# An Antibody Fv Against a Winged Helix-Turn-Helix Regulator

## The chemical problem of the site

The target is a winged helix-turn-helix transcriptional regulator from Enterococcus diestrammenae. The site considered here is a mixed surface. Acidic residues dominate its helices, a few basic residues sit among them, and nonpolar patches lie between the charges. A binder must therefore satisfy charge without leaving the greasy patches uncovered. The binder is an antibody Fv, with one heavy and one light variable domain. All structures and all judgments of binding below are computed from modelled complexes; nothing was measured.

Target sequence: MEVLQTQDFTLCPKFEKAFTILGKKWNGLILDVLVEDGPQRFVDLAKKIPDVSDRVLVERLKELAAEGILVKHQNLYSLTDKGIDLENSLISVKQWSEKWITEAECS

Starting antibody, heavy then light chain: VH: EVQLLESGGGLVQPGGSLRLSCAASGFDFILYAMSWVRQAPGKGLEWVSAISRLKGKTYYADSVKGRFTISRDNSKNTLYLQMNSLRAEDTAVYYCARAYVANGGVFELWGRGTLVTVSS VL: QSVLTQPPSVSAAPGQKVTISCSGSSSDVYLDFLSWYQQLPGTAPKLLIYDASKRPSGIPDRFSGSKSGTSATLGITGLQTGDEADYYCGTWDVDLKATVFGGGTKLTVL

Residues are numbered sequentially along each chain. In the starting model, heavy-chain Arg53 forms a salt bridge with target Glu87, and heavy Lys57 does the same with target Asp37. Light-chain Phe33 and Trp92 cover target Pro39, while light Asp95 pairs with target Arg41. This antibody is the first current lead, and each design below is compared with the lead of its moment.

## The first light-chain loop and the heavy-chain loops

The first design carries the light-chain mutation Y30I, in CDR-L1. Tyr30 hydrogen-bonds to target Arg41 and Asn75 and packs against target Leu76. Light Y30I — predicted effect: neutral for binding. The lead is unchanged. Ile30 still covers Leu76 and also touches Gln74, but its hydrocarbon side chain cannot hydrogen-bond. A new salt bridge between light Lys54 and target Asp81 may offset that loss.

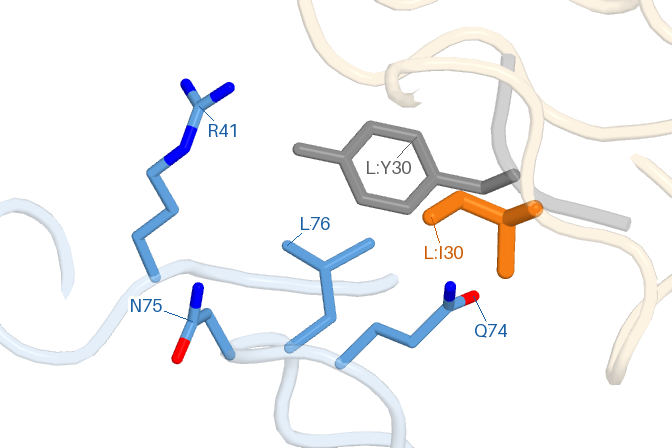
Close-up of light Y30I, with the old side chain in gray, the new one in orange and target residues Arg41, Gln74, Asn75 and Leu76 in blue. Only one of the repeated predictions is pictured each time, with dashes for its possible hydrogen bonds; only those that persist from model to model count as bonds in the text.

The next design joins two heavy-chain mutations, R53T in CDR-H2 and A102V in CDR-H3. Arg53 packs on target Val35, Glu87 and Ile91, bonds to Glu87 and Asn88, and lies near Lys94, a like charge. Ala102 makes only marginal contact with Val35 and Glu36. The model suggests that R53T with A102V leaves affinity for the target lower than before, so the lead stays. Neither new side chain is placed with confidence. Threonine has no charge with which to replace the salt bridge to Glu87, a likely part of the loss, though the share due to A102V remains open.

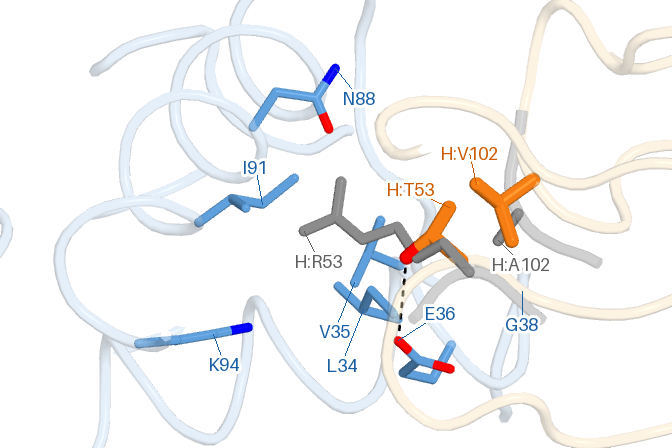
Close-up of heavy R53T and A102V, with target residues Leu34, Val35, Glu36, Gly38, Asn88, Ile91 and Lys94.

## The third light-chain loop and the periphery

The light-chain mutation K97R lies in CDR-L3, where Lys97 has no steady contact with the target. The K97R variant shows improved predicted binding to the target and becomes the current lead. Arg97 itself comes near target Lys48, a like charge that offers no obvious benefit. The more plausible source lies elsewhere: the backbones of light Leu31 and Asp32 now hydrogen-bond to target Gln74, and heavy Ser52 packs on Glu36. Against these gains, light Tyr50 loses its hydrogen bond to Asp81.

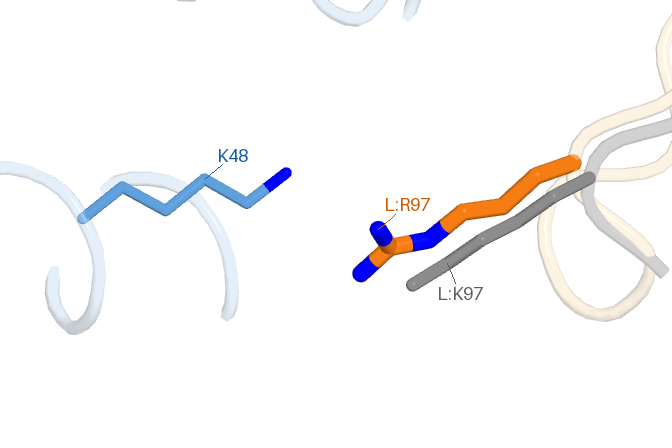
Close-up of light K97R, with target residue Lys48.

The following design pairs N103S in heavy CDR-H3 with S53N in light CDR-L2. Neither original residue steadily touches the target. Applied to this binder, the pair is predicted to be beneficial for binding the target, and both mutations are carried forward. Ser103 and Asn53 make no steady contact either, so the contacts do not explain the gain, and nothing here divides it between the two.

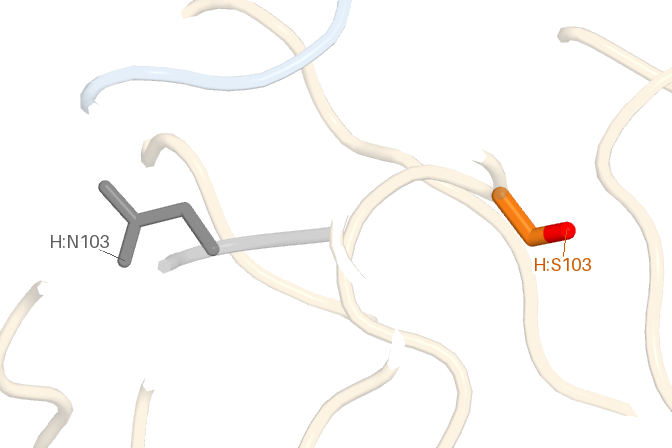
Close-up of heavy N103S, with the old binder laid onto the new pose and no target residue close enough to be drawn.

## The first light-chain loop

Two neighboring light-chain mutations, L31I and F33R, come together in CDR-L1. Leu31 contributes a backbone hydrogen bond to target Gln74, while Phe33 packs on Pro39, His73, Leu76 and Ser78. In this model, the pair appears to leave the binder worse at binding the target, and the lead is kept. Ile31 retains the backbone bond. Arg33 hydrogen-bonds to Ser78 and to the backbone of Leu79, but the packing of Phe33 is gone. Light Asp28 gains a salt bridge with Arg41, yet Trp92 and Arg97 no longer pack on Asp37. A charged side chain probably suits this largely nonpolar patch less well than an aromatic ring, although the two mutations are not separated.

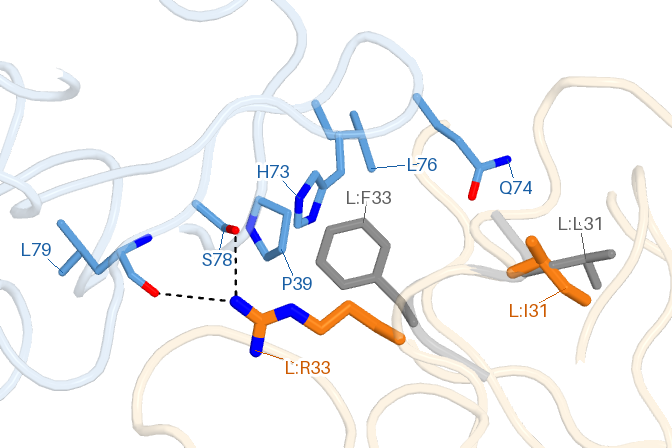
Close-up of light F33R and L31I, with target residues Pro39, His73, Gln74, Leu76, Ser78 and Leu79.

Another light-chain pair in the same loop is Y30S with L31M. In the current lead, Tyr30 packs on target Leu76, and Leu31 still makes its backbone bond to Gln74. Upon Y30S and L31M, the complex with the target is predicted to form far less readily; the lead stands. Ser30 only grazes Gln74, and Met31 has no steady contact. Light Asp32 also loses its backbone bond to Gln74 and its packing there, and Trp92 leaves Asp37. Serine is probably too small and polar to cover Leu76 as tyrosine does, but the share of L31M is unknown.

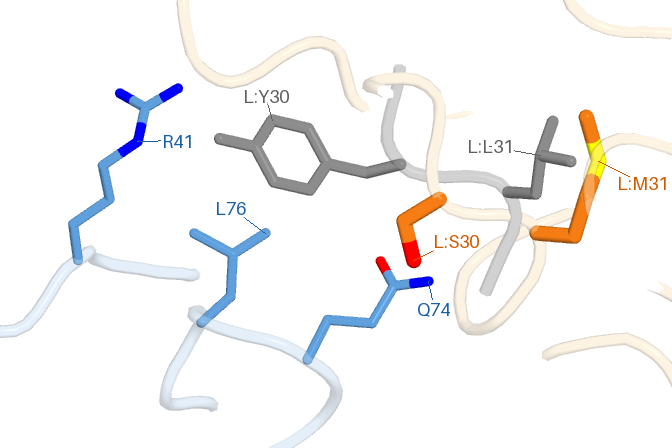
Close-up of light Y30S and L31M, with target residues Arg41, Gln74 and Leu76.

## The third heavy-chain loop and its light-chain neighbors

The heavy-chain mutation G105Y lies in CDR-H3. Gly105 has no steady contact with the target. Heavy G105Y — predicted effect: favorable for binding. It joins the current lead. The side chain of Tyr105 hydrogen-bonds to the backbone of target Glu36, an interaction that glycine, lacking a side chain, cannot offer. That bond is the likely reason for the gain.

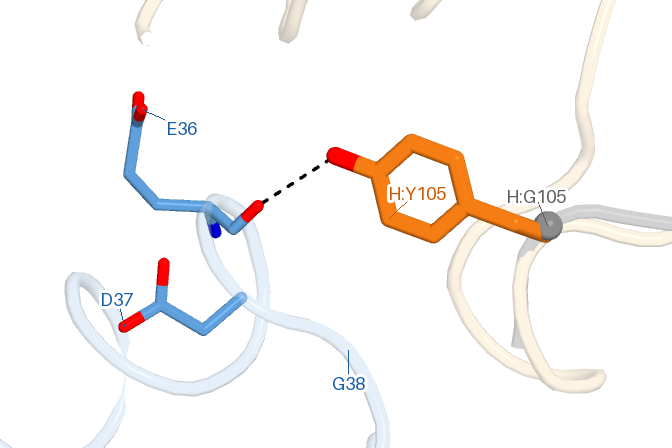
Close-up of heavy G105Y, with target residues Glu36, Asp37 and Gly38.

Two valines change together in the next design: heavy V101T in CDR-H3 and light V94D in CDR-L3. Val101 packs on target Val35, and Val94 on target Leu76. The model suggests that the pair leaves affinity for the target lower than before, and the lead is retained. Thr101 now packs on Ile84, and Asp94 forms a salt bridge with Arg41, but the whole pose shifts. Heavy Lys55 exchanges its salt bridge with Glu98 for one with the target's own Asp32, Arg53 loses Ile91, and Ala102 loses Ile84. Both mutations put polarity where nonpolar contact had been, which may outweigh the new ion pair.

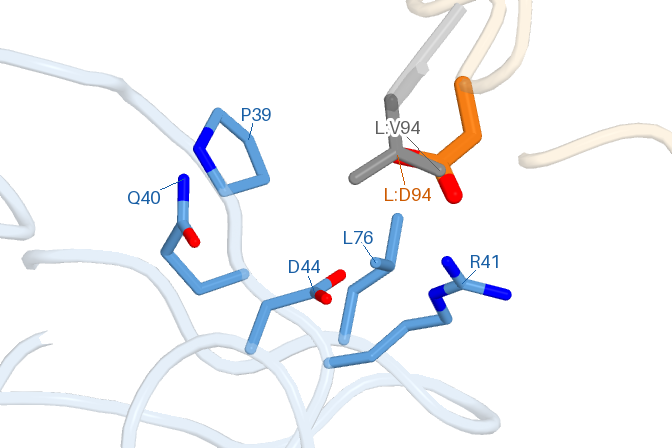
Close-up of light V94D, with target residues Pro39, Gln40, Arg41, Asp44 and Leu76.

Heavy Y100R in CDR-H3 is combined with light W92F in CDR-L3. Tyr100 hydrogen-bonds to target Asp81 and packs on Ile84. Trp92 packs on Asp37, Gly38 and Pro39, and its side chain hydrogen-bonds to the backbone of Pro39. The double variant shows reduced predicted binding to the target and is not carried forward. Arg100 forms a salt bridge with Asp81 but no longer covers Ile84, while Phe92 packs on Pro39 alone. Phenylalanine cannot hydrogen-bond through its side chain, so a lost polar contact at position 92 is one plausible contributor beside the change at position 100.

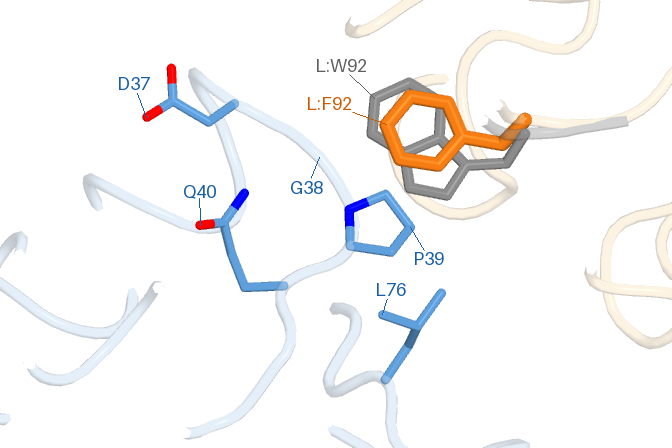
Close-up of light W92F, with target residues Asp37, Gly38, Pro39, Gln40 and Leu76.

Light W92F returns, now beside heavy V106G in CDR-H3. Trp92 has the contacts just described, whereas Val106 has no steady contact with the target. Applied to this binder, the pair is predicted to be strongly detrimental to binding the target, and the lead remains. Phe92 again keeps only Pro39, and Gly106 touches nothing steadily. Nearby, heavy Tyr100 loses both Asp81 and Ile84, and Arg53 loses Ile91. Glycine may loosen the loop, since it is the most flexible residue, but the model does not separate that effect from the loss of tryptophan.

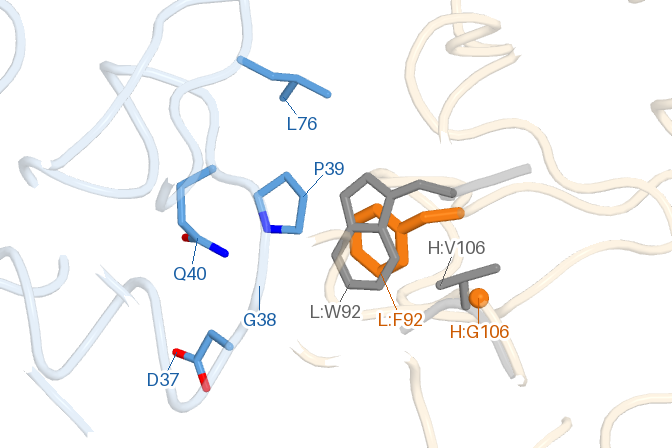
Close-up of light W92F and heavy V106G, with target residues Asp37, Gly38, Pro39, Gln40 and Leu76.

Heavy V101T now stands alone. As before, Val101 packs on target Val35. In this model, V101T appears to leave the binder worse at binding the target, and valine is kept. Thr101 makes only a glancing approach to Ile84. Tyr100 and Ala102 lose their packing on Ile84, and Tyr105 gives up its bond to Glu36 for packing on Pro39. Threonine is close to valine in size but more polar, so a poorer fit to this nonpolar patch is the likely cause.

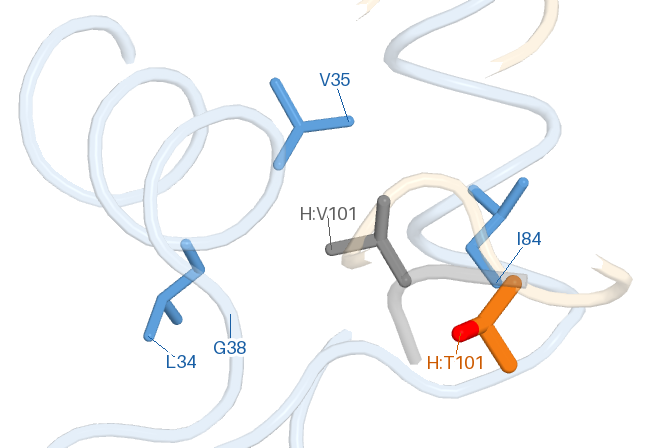
Close-up of heavy V101T, with target residues Leu34, Val35, Gly38 and Ile84.

The next design unites heavy Y105W with light R97K. Tyr105 holds the backbone of target Glu36, and Arg97 lies near Lys48. Upon these mutations, the complex with the target is predicted to form less readily, and the lead is unchanged. Trp105 scarcely reaches Glu36 and makes no hydrogen bond; Lys97 remains beside Lys48, again a like charge. Loss of the tyrosine hydroxyl may matter, but the return to lysine at position 97 could contribute as well.

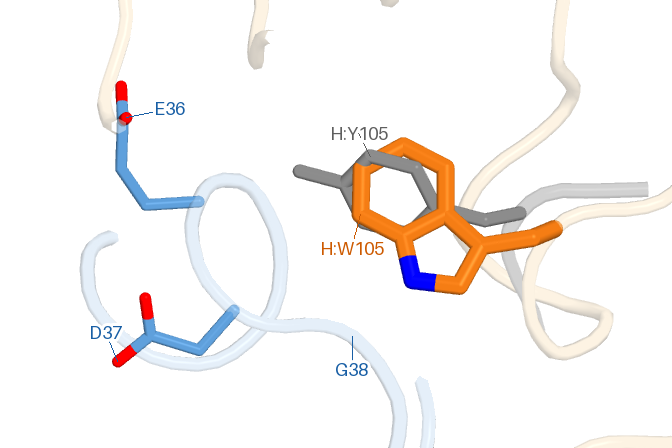
Close-up of heavy Y105W, with target residues Glu36, Asp37 and Gly38.

## Light-chain contacts around Gln74

Two light-chain mutations, D32V in CDR-L1 and R97F in CDR-L3, are made together. Asp32 packs on target His73 and Gln74 and makes a backbone hydrogen bond to Gln74; Arg97 sits near Lys48. Light D32V with R97F — predicted effect: unfavorable for binding. The lead is kept. Val32 touches only His73, and Leu31 also loses its backbone bond to Gln74. Phe97 does gain packing on Asp37 and Lys48. The lost polar contacts with Gln74 may outweigh that gain, though the pair leaves the cause uncertain.

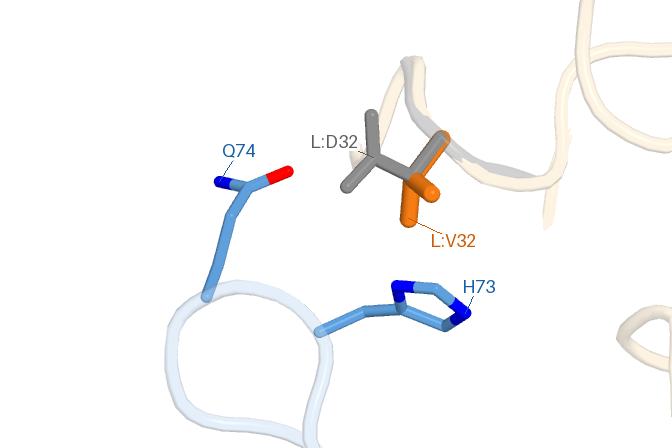
Close-up of light D32V, with target residues His73 and Gln74.

Light L31Y changes a residue whose recorded contact is its backbone hydrogen bond to target Gln74. The model suggests that L31Y leaves affinity for the target where it was, and Leu31 stays in the lead. Tyr31 makes the same backbone bond. Because that bond does not use the side chain, the swap plausibly costs little.

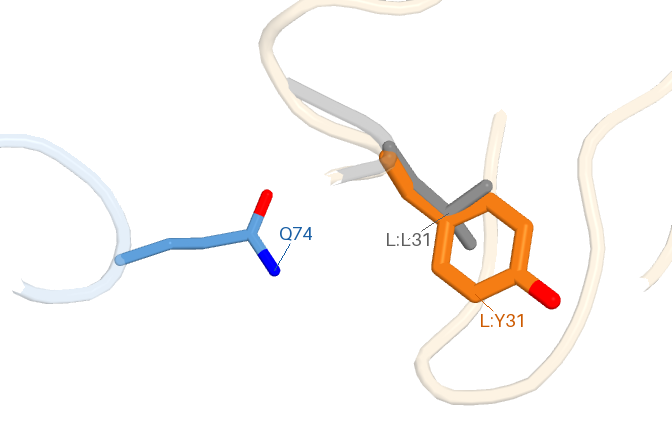
Close-up of light L31Y, with target residue Gln74.

Light D32K tests position 32 by itself. Asp32 has the same contacts with His73 and Gln74 as before. The D32K variant shows reduced predicted binding to the target, and aspartate is retained. Lys32 packs on His73 only. The backbone bonds of both residues 31 and 32 to Gln74 disappear, and Phe33 no longer packs on His73. As with valine, contact with Gln74 is lost, which is the likeliest common reason.

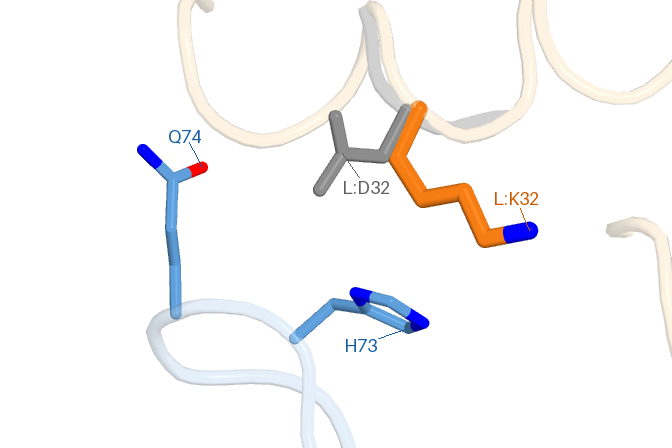
Close-up of light D32K, with target residues His73 and Gln74.

## The complete interface

The best design overall is the current lead that emerges from this series. It combines light K97R and S53N with heavy N103S and G105Y, and is predicted to bind far better than the starting antibody.

Best design, heavy then light chain: VH: EVQLLESGGGLVQPGGSLRLSCAASGFDFILYAMSWVRQAPGKGLEWVSAISRLKGKTYYADSVKGRFTISRDNSKNTLYLQMNSLRAEDTAVYYCARAYVASGYVFELWGRGTLVTVSS VL: QSVLTQPPSVSAAPGQKVTISCSGSSSDVYLDFLSWYQQLPGTAPKLLIYDANKRPSGIPDRFSGSKSGTSATLGITGLQTGDEADYYCGTWDVDLRATVFGGGTKLTVL

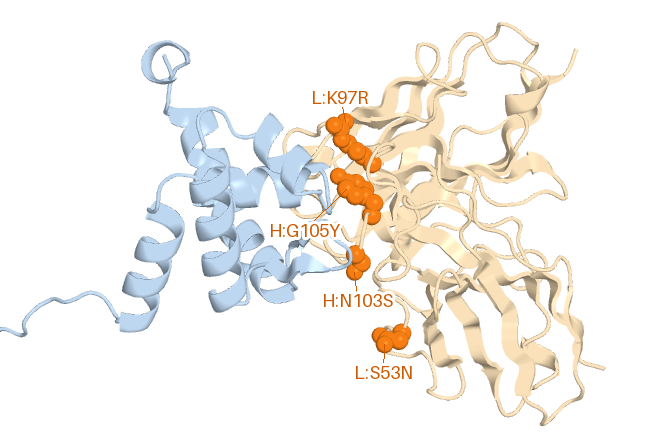
The whole complex, with the target in pale blue, the binder in pale orange and the side chains that differ from the start as orange spheres.

## What this target wants from a binder

The predictions favor a heavy chain that answers the acidic helices with placed charge and polarity. Arg53 at Glu87, Lys55 at Glu98 and Lys57 at Asp37 fill that role, though only Arg53 was varied, and then alongside a second mutation. Position 105 favors tyrosine: it improves on glycine, while tryptophan does worse in company with R97K. Position 101 favors a nonpolar side chain, since threonine alone weakens the predicted complex.

On the light chain, position 32 favors aspartate, because lysine alone is worse and valine is worse within a pair. Position 31 tolerates tyrosine, so its backbone contact seems to matter more than its side chain. Position 30 accepts isoleucine in the starting antibody, which suggests a need for nonpolar cover over Leu76; small, polar serine fares much worse, but only together with L31M. Aromatic residues at positions 33 and 92 also appear worth keeping, although their replacements were never tried alone. Arginine at position 97 is favored over lysine, for reasons its own contacts do not show.

What to avoid, on these predictions, is polarity or charge that costs nonpolar cover. New salt bridges at light position 94 and heavy position 100 accompany weaker predicted binding, each within a pair. A new ion pair is not enough if the surrounding fit is lost.